# Designing a minibinder for an N-acetyltransferase domain-containing protein

Target, an N-acetyltransferase domain-containing protein: MSVLVDDRRTGLEIGYAATDWTNPITFDDYEQAMRDWSVQTIVKNSQPIGAVYRKGDELHVSILPAWRCQWVTKGILRQLFNRKKIATQVSAGHDYMYGILERLGFKQTTGNWMVKEQNHGH

Starting minibinder: MLLVEIDEKYNILVIYEIEKTKEGEKLKFIMLIRFNSVENMLYFLKKLKEEYGNVKEKYIYKKKN

This is the structural model for those sequences.
Amino acid sequence: MSVLVDDRRTGLEIGYAATDWTNPITFDDYEQAMRDWSVQTIVKNSQPIGAVYRKGDELHVSILPAWRCQWVTKGILRQLFNRKKIATQVSAGHDYMYGILERLGFKQTTGNWMVKEQNHGH
Amino acid sequence: MLLVEIDEKYNILVIYEIEKTKEGEKLKFIMLIRFNSVENMLYFLKKLKEEYGNVKEKYIYKKKN
């Protein structure tokens, strides 16, 4: 059974290990780079296998190579889809996202933030 | 019903819910997900289609092989 748990340190360690580094940075630099992201660990059978990073409505999923075809369950999908926010931040180097988000009705506000009005009464 | 836009260059899925209105279909943004590999992304997409069944796909970028 796979589940998301709120374990930031383990998630960072797994995500760091799951990255194919061309020019490696230290774990400390990686942790600093991810400081604005919320971090959850994906755990299967009590074993950490991956990480989910979130900033607004943007998610990054990093899975250890051995588990990349084994981590998605109905429960994980429900945990990922349990969202009500409609704002996201476009990271540096991802300028193509502005066009995608503008097509969706997001409007650029301050800096690299994109915001869309949320329907009332949900 | 879900619409998934797929970018194989950056390993990104953009997931929407398709809402039917009197004026036609309207997209409700759900999430954007980046994956650490194309393999991981395509596996997630496969599982998403198995769970939600009625998923429309639109490639933003598709690698040629």

All structures and binding outcomes here are computed predictions, not measurements.

## Step 1

With the starting design as the reference, what does F29V+F44G+K47E do?

Predicted binding is far weaker, so the reference stays. In the reference, binder F29 on strand 3 touches target D57 and F106. On the binder's helix, F44 meets target W71, V72, L77 and L80, and K47 meets target V72. The variant cannot be placed reliably. Glycine may both empty a hydrophobic site and loosen the helix, but no single mutation can be blamed.

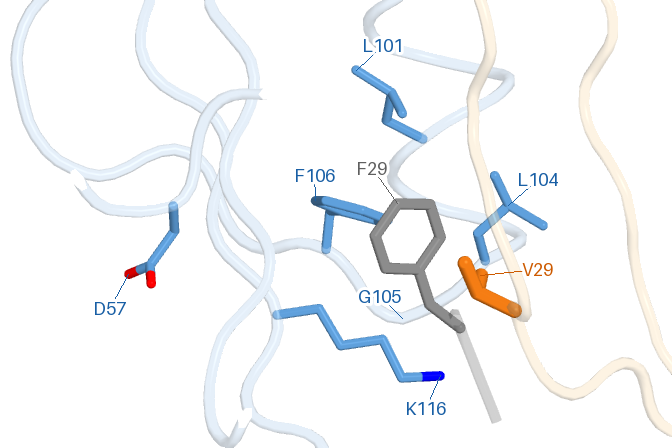
F29V near target D57, L104 and F106, with the old side chain gray, the new one orange and target residues blue. These views use one predicted model apiece and draw its polar contacts as dashes; the discussion ignores those that don't recur across predictions.

## Step 2

How does E5D+Y10F+Y43E compare with the reference?

It ranks far worse, with no dependable binding arrangement, and is dropped. Binder E5 has no lasting contact to lose, and loop residue Y10 touches target Y96. Binder Y43, however, lies along the target loop from R68 to V72 and hydrogen-bonds to its backbone. Replacing that broad ring with glutamate is plausibly the main cost.

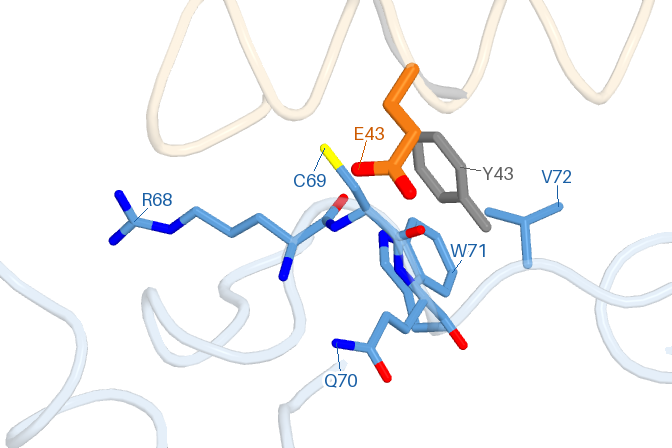
Y43E overlaid on the reference pose, beside target R68 to V72.

## Step 3

What is the effect of E5Y+L32F+E39R?

The predicted effect is strongly negative, and the reference stands. Binder L32 on strand 3 makes backbone hydrogen bonds with target D57 and L59 and touches target E58 and M97. On the helix, binder E39 touches target C69; an arginine there might be repelled by target R68. Without a trustworthy model of the variant, the cause remains open.

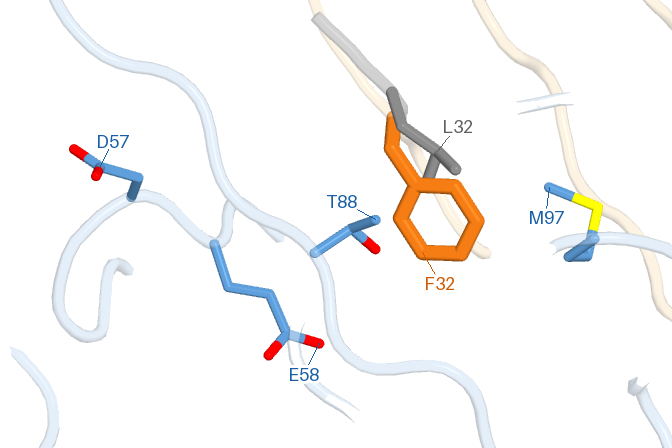
L32F among target D57, E58, T88 and M97.

## Step 4

How does R34Y+N40D+F44L fare?

The modelled interaction gets much stronger, and this design becomes the reference. Binder Y34 keeps the backbone pairing with target L59 and V61 and the contact with H60, adding target E58 but lacking arginine's hydrogen bond to H94. Binder D40 keeps the hydrogen bond to target W71 and adds one to the C69 backbone. The smaller binder L44 holds target W71 and V72 but gives up L77 and L80, while binder F35 now reaches target W71.

Aspartate may suit this site because it accepts hydrogen bonds beside the positive target R68, though the three mutations share the credit.

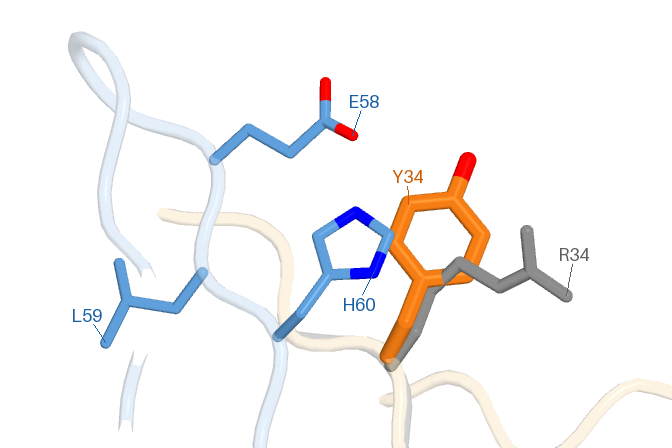
R34Y beside target E58, L59 and H60, with the old binder overlaid on the new pose.

## Step 5

What happens when F29L+L32F+Y52F is added?

The design ranks better, and all three mutations pass into the new reference. Binder L29 shifts from target D57 to L104. Binder F32 keeps its backbone bonds and now rests against target D57, E58, T88 and M97. On the helix, binder F52 settles against target F81, which tyrosine only grazes. Closer packing is a likely reason for the gain. L32F also appears in step 3, so that loss does not rule it out in other combinations.

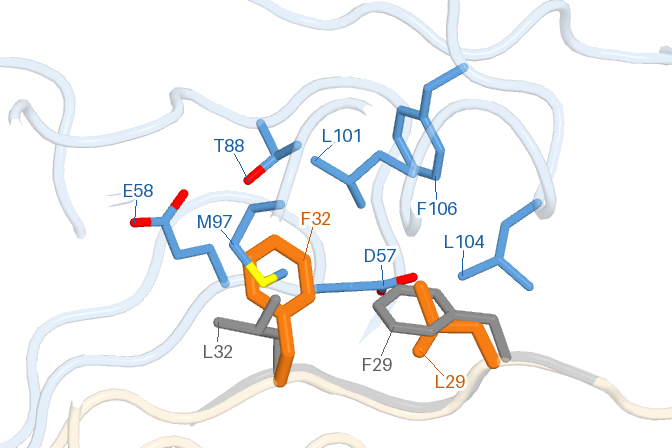
L32F and F29L near target D57, E58, T88, M97 and L104, with the old binder overlaid on the new pose.

## Step 6

Where does L29M+M31I+D40I rank?

It ranks far worse and is discarded. Binder I40 still touches target I63 and R68, but its nonpolar side chain cannot hydrogen-bond to target C69 or W71. Binder Y43 also loses a bond to the target W71 backbone. On strand 3, binder M29 moves from target L104 to F81, and I31 adds target R83. The missing hydrogen bonds offer the likeliest explanation.

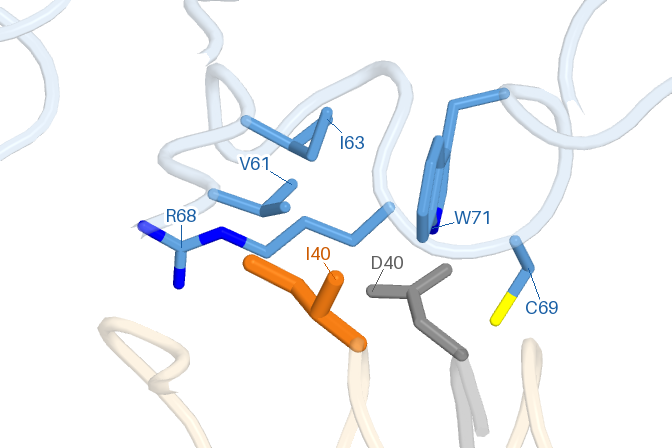
D40I among target I63, R68, C69 and W71.

## Step 7

What follows from D7E+E39R+E51K?

Predicted binding becomes far weaker, leaving the reference in place. Binder D7 only skims target Y96, and E39 skims target R68 and C69, while binder E51 lies against target K74 and L77. The two charge reversals could put positive side chains next to the target's own positive R68 and K74. That repulsion is an inference, since the variant's position is uncertain.

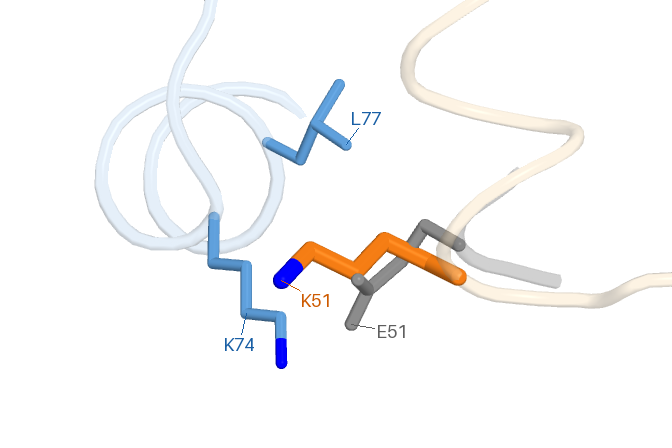
E51K overlaid on the reference pose, beside target K74 and L77.

## Step 8

How does the design respond to Y10I+I30K+Y34N?

It ranks about the same, and the mutations are not adopted. Binder I10 loses target Y96. Binder K30 gives up packing against target F81 and R83 but keeps its backbone bond to R83. Binder N34 loses target E58 and H94, including a hydrogen bond to H94 that Y34 makes in the current reference, yet retains target H60 and the backbone pairing. At positions 30 and 34, the backbone may matter more than the side chain.

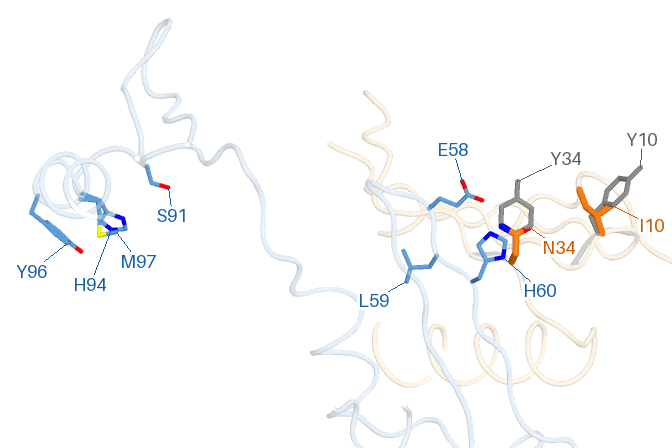
Y34N and Y10I with target E58, H60, H94 and Y96.

## Step 9

What does E5D+L29Y+E51R do to predicted binding?

Predicted binding is much weaker, so the reference holds. Binder E5 only brushes target R103, and L29 touches target L104. Tyrosine may be too bulky at position 29, and binder R51 would again bring positive charge toward target K74. No reliable complex emerges to distinguish these ideas.

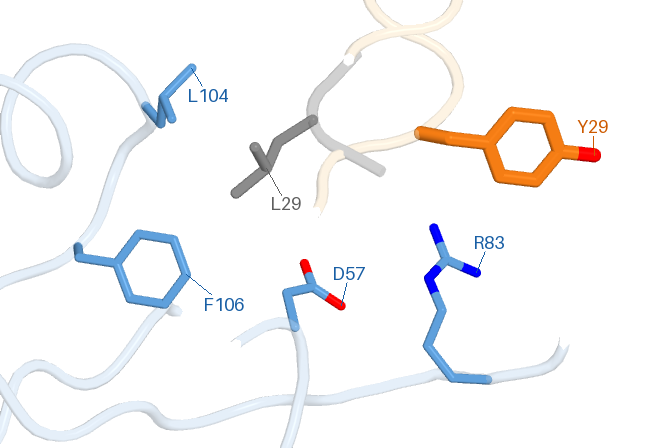
L29Y overlaid on the reference pose, near target D57, R83, L104 and F106.

## Step 10

How does I33F+D40V+F52I turn out?

The predicted effect is strongly negative, and the set is dropped. Binder F33 reaches further, adding target L80 and F81, but binder I52 loses target F81. Like isoleucine before it, binder V40 forfeits the hydrogen bonds to target C69 and W71, and binder Y43 loses its bonds to the target W71 and V72 backbone. Extra hydrophobic contact apparently cannot offset these losses.

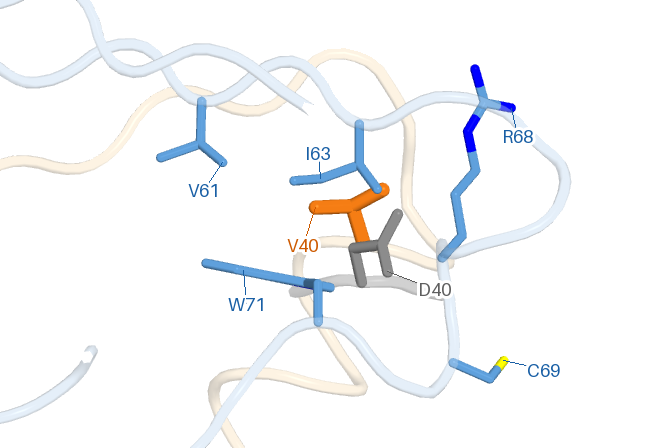
D40V among target I63, R68, C69 and W71.

## Step 11

What comes of L2V+L29F+K47L?

The modelled interaction gets far weaker, and the reference remains. Binder V2 loses a marginal contact with target F81, L47 still touches target V72, and F29 adds target D57 and F106. Meanwhile, binder F32 stops packing against target D57, and Y43 loses its bond to target W71. The larger ring at 29 may compete with binder F32, but the contacts do not clearly explain so large a drop.

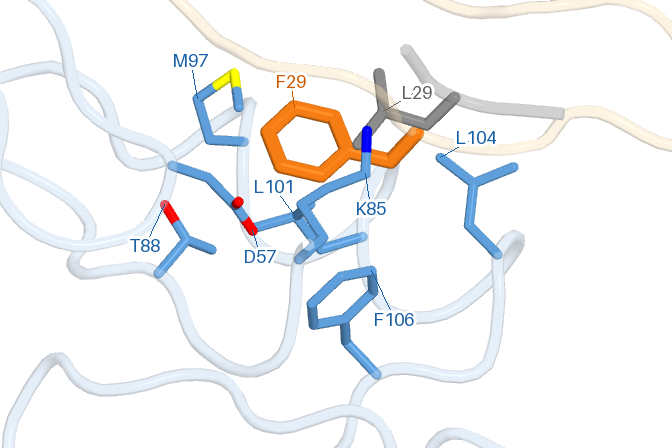
L29F near target D57, L104 and F106.

## Step 12

How does I30Y+Y43L+K47I measure up?

This variant ranks far worse and is set aside. Binder L43 still touches target C69 and V72 but loses Q70, W71 and all of tyrosine's hydrogen bonds to that loop. Binder Y30 keeps target F81 but loses R83, backbone bond included. Binder I47 adds target K74, and E51 gains a salt bridge with target R78, yet these gains seem too small to replace the lost bonds.

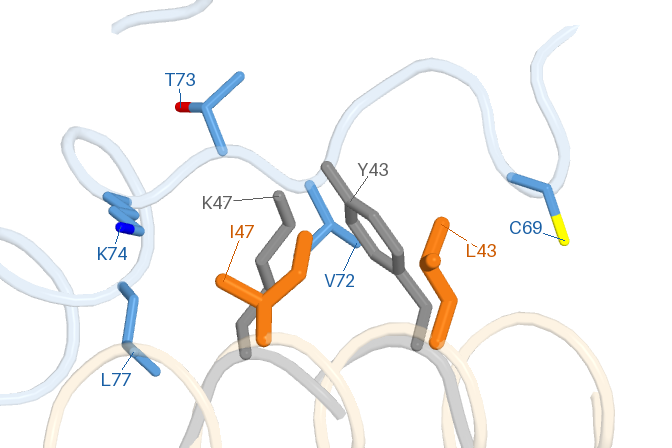
Y43L and K47I near target C69, V72 and K74, with the old binder overlaid on the new pose.

## Step 13

What is predicted for Y34R+F35M+E51M?

Much weaker binding is predicted, so nothing is kept. Binder R34 loses target E58 and H94, but step 8 tolerates the same losses. Binder M35 retains target V61 and W71, while M51 leaves target K74 and reaches R103 and L104. Losing the rigid ring at 35 or the negative charge at 51 may matter, though the contacts do not settle it.

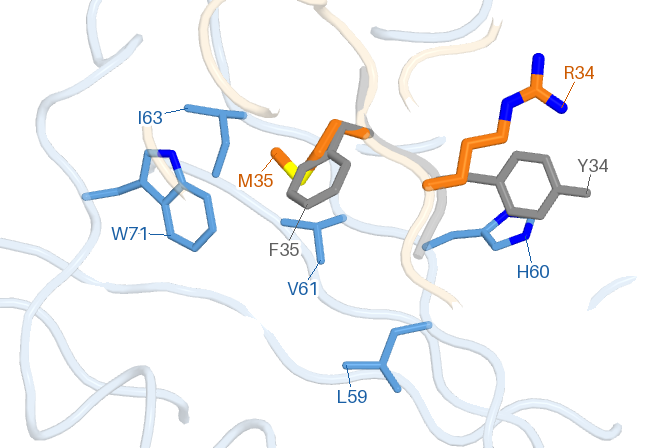
Y34R and F35M near target H60, V61 and W71, with the old binder overlaid on the new pose.

## Step 14

What results from Y16L+M31K+F32E?

The predicted effect is heavily negative, and the reference is unchanged. Binder Y16 on strand 2 normally touches target L104, M31 meets target L59 and F81, and F32 lies against target D57, E58, T88 and M97. The variant finds no convincing placement. Plausibly, lysine brings charge into a hydrophobic site while glutamate faces acidic neighbours.

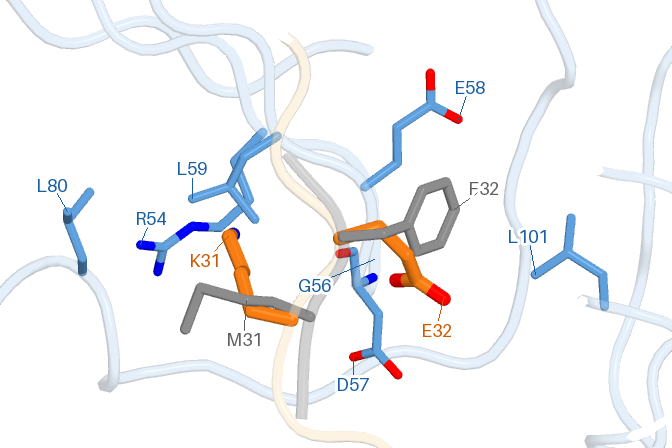
F32E and M31K overlaid on the reference pose, near target D57, E58, L59 and L80.

## Step 15

How does D7W+M31Y+Y43N perform?

It ranks far worse and is rejected, with no well-defined complex to inspect. Binder D7 has only a glancing contact with target Y96 to lose. Tyrosine may crowd the space that flexible binder M31 occupies by target L59 and F81, and asparagine is probably too short to cover target C69 to V72 as binder Y43 does.

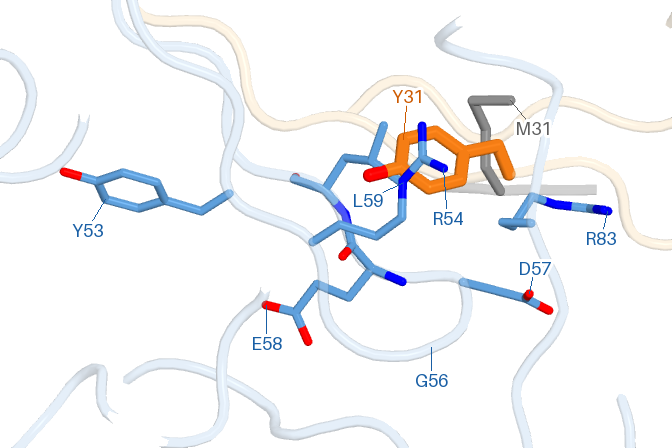
M31Y overlaid on the reference pose, near target D57, L59 and R83.

## Step 16

What happens with Y10F+F35V+L48N?

The modelled interaction becomes much weaker, so the reference stays. The contact between binder Y10 and target Y96 looks dispensable in step 8, which points toward the other mutations. Valine may fail to span target V61 and W71 as binder F35 does, and binder N48 would offer a polar group to target F81. The variant's pose is too uncertain to confirm either.

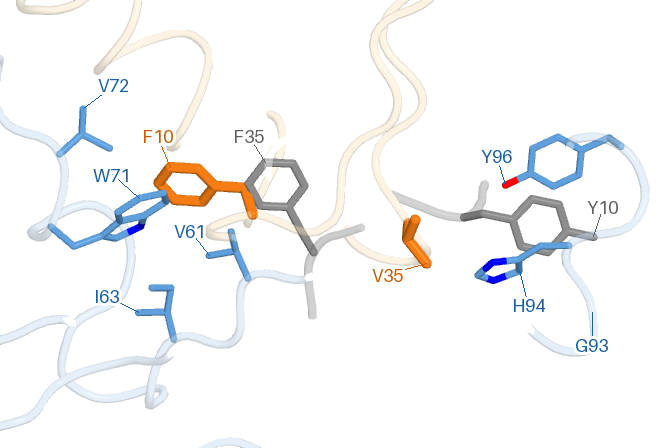
F35V and Y10F overlaid on the reference pose, near target V61, W71 and Y96.

## Step 17

Where does I15N+L29P+I30V leave the design?

Predicted binding is far weaker, and the set is discarded. The binder adopts a different pose. Its contacts from I15 to target F81, L29 to target L104, and I30 to target F81 and R83 give way to faint ones, with binder P29 and V30 only grazing target D57. Proline may distort strand 3, and asparagine removes hydrophobic surface from strand 2.

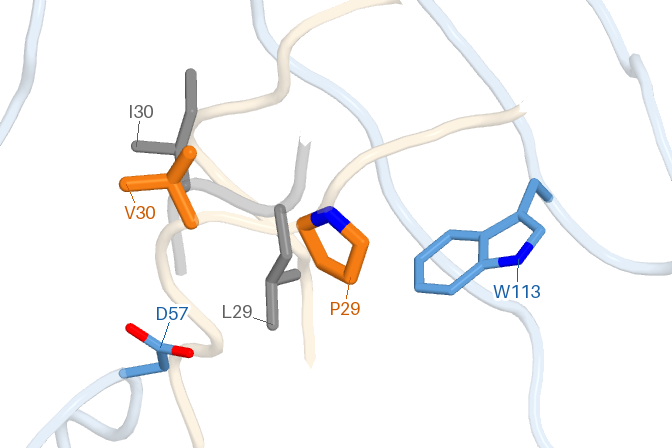
I30V and L29P with target D57 and W113, the old binder overlaid on the new pose.

## Step 18

What is the effect of E39H+Y43W+L44F?

The design ranks far worse, and the reference is retained. Binder H39 only brushes target C69. Binder W43 keeps a hydrogen bond to the target C69 backbone but loses those to W71 and V72, along with packing against Q70 and W71. Binder F44 regains target L77 and L80 without rescuing the design. The target loop seems to favor tyrosine's particular shape and hydroxyl over sheer aromatic size.

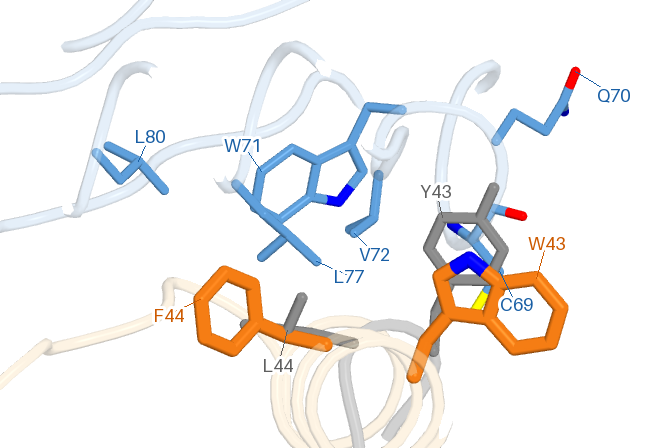
Y43W and L44F with target C69 to V72, L77 and L80.

## What this target wants from a binder

The best design comes from step 5. It carries F29L+L32F+R34Y+N40D+F44L+Y52F, ranks far better than the start, and has a confidently predicted interface.

Final sequence: MLLVEIDEKYNILVIYEIEKTKEGEKLKLIMFIYFNSVEDMLYLLKKLKEEFGNVKEKYIYKKKN

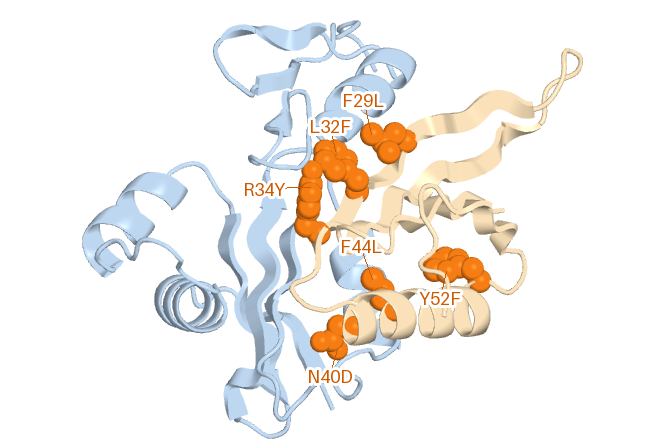
The final complex, with the target pale blue, the binder pale orange and side chains that differ from the start as orange spheres.

The predictions favor a binder whose backbone at positions 32, 34 and 36 pairs with target D57, L59 and V61. Hydrophobic binder residues support this pairing: L29 by target L104, F32 by target T88 and M97, I33 by target L59, and F35 by target V61 and W71. Binder I15, M31, L48 and F52 gather around target F81.

On the binder's helix, the predictions favor D40 and Y43, which hydrogen-bond to the target loop from C69 to V72, with leucine at 44 and glutamate at 51. Binder positions 10, 30 and 34 appear to tolerate some change.

Because every step combines mutations, these preferences are inferences. The predictions argue against nonpolar residues at binder position 40, replacing Y43, positive charge at 39 or 51, charge at 31 or 32, and proline or a bulky ring at 29. Added contacts are not expected to help when they come at the cost of hydrogen bonds to the target loop.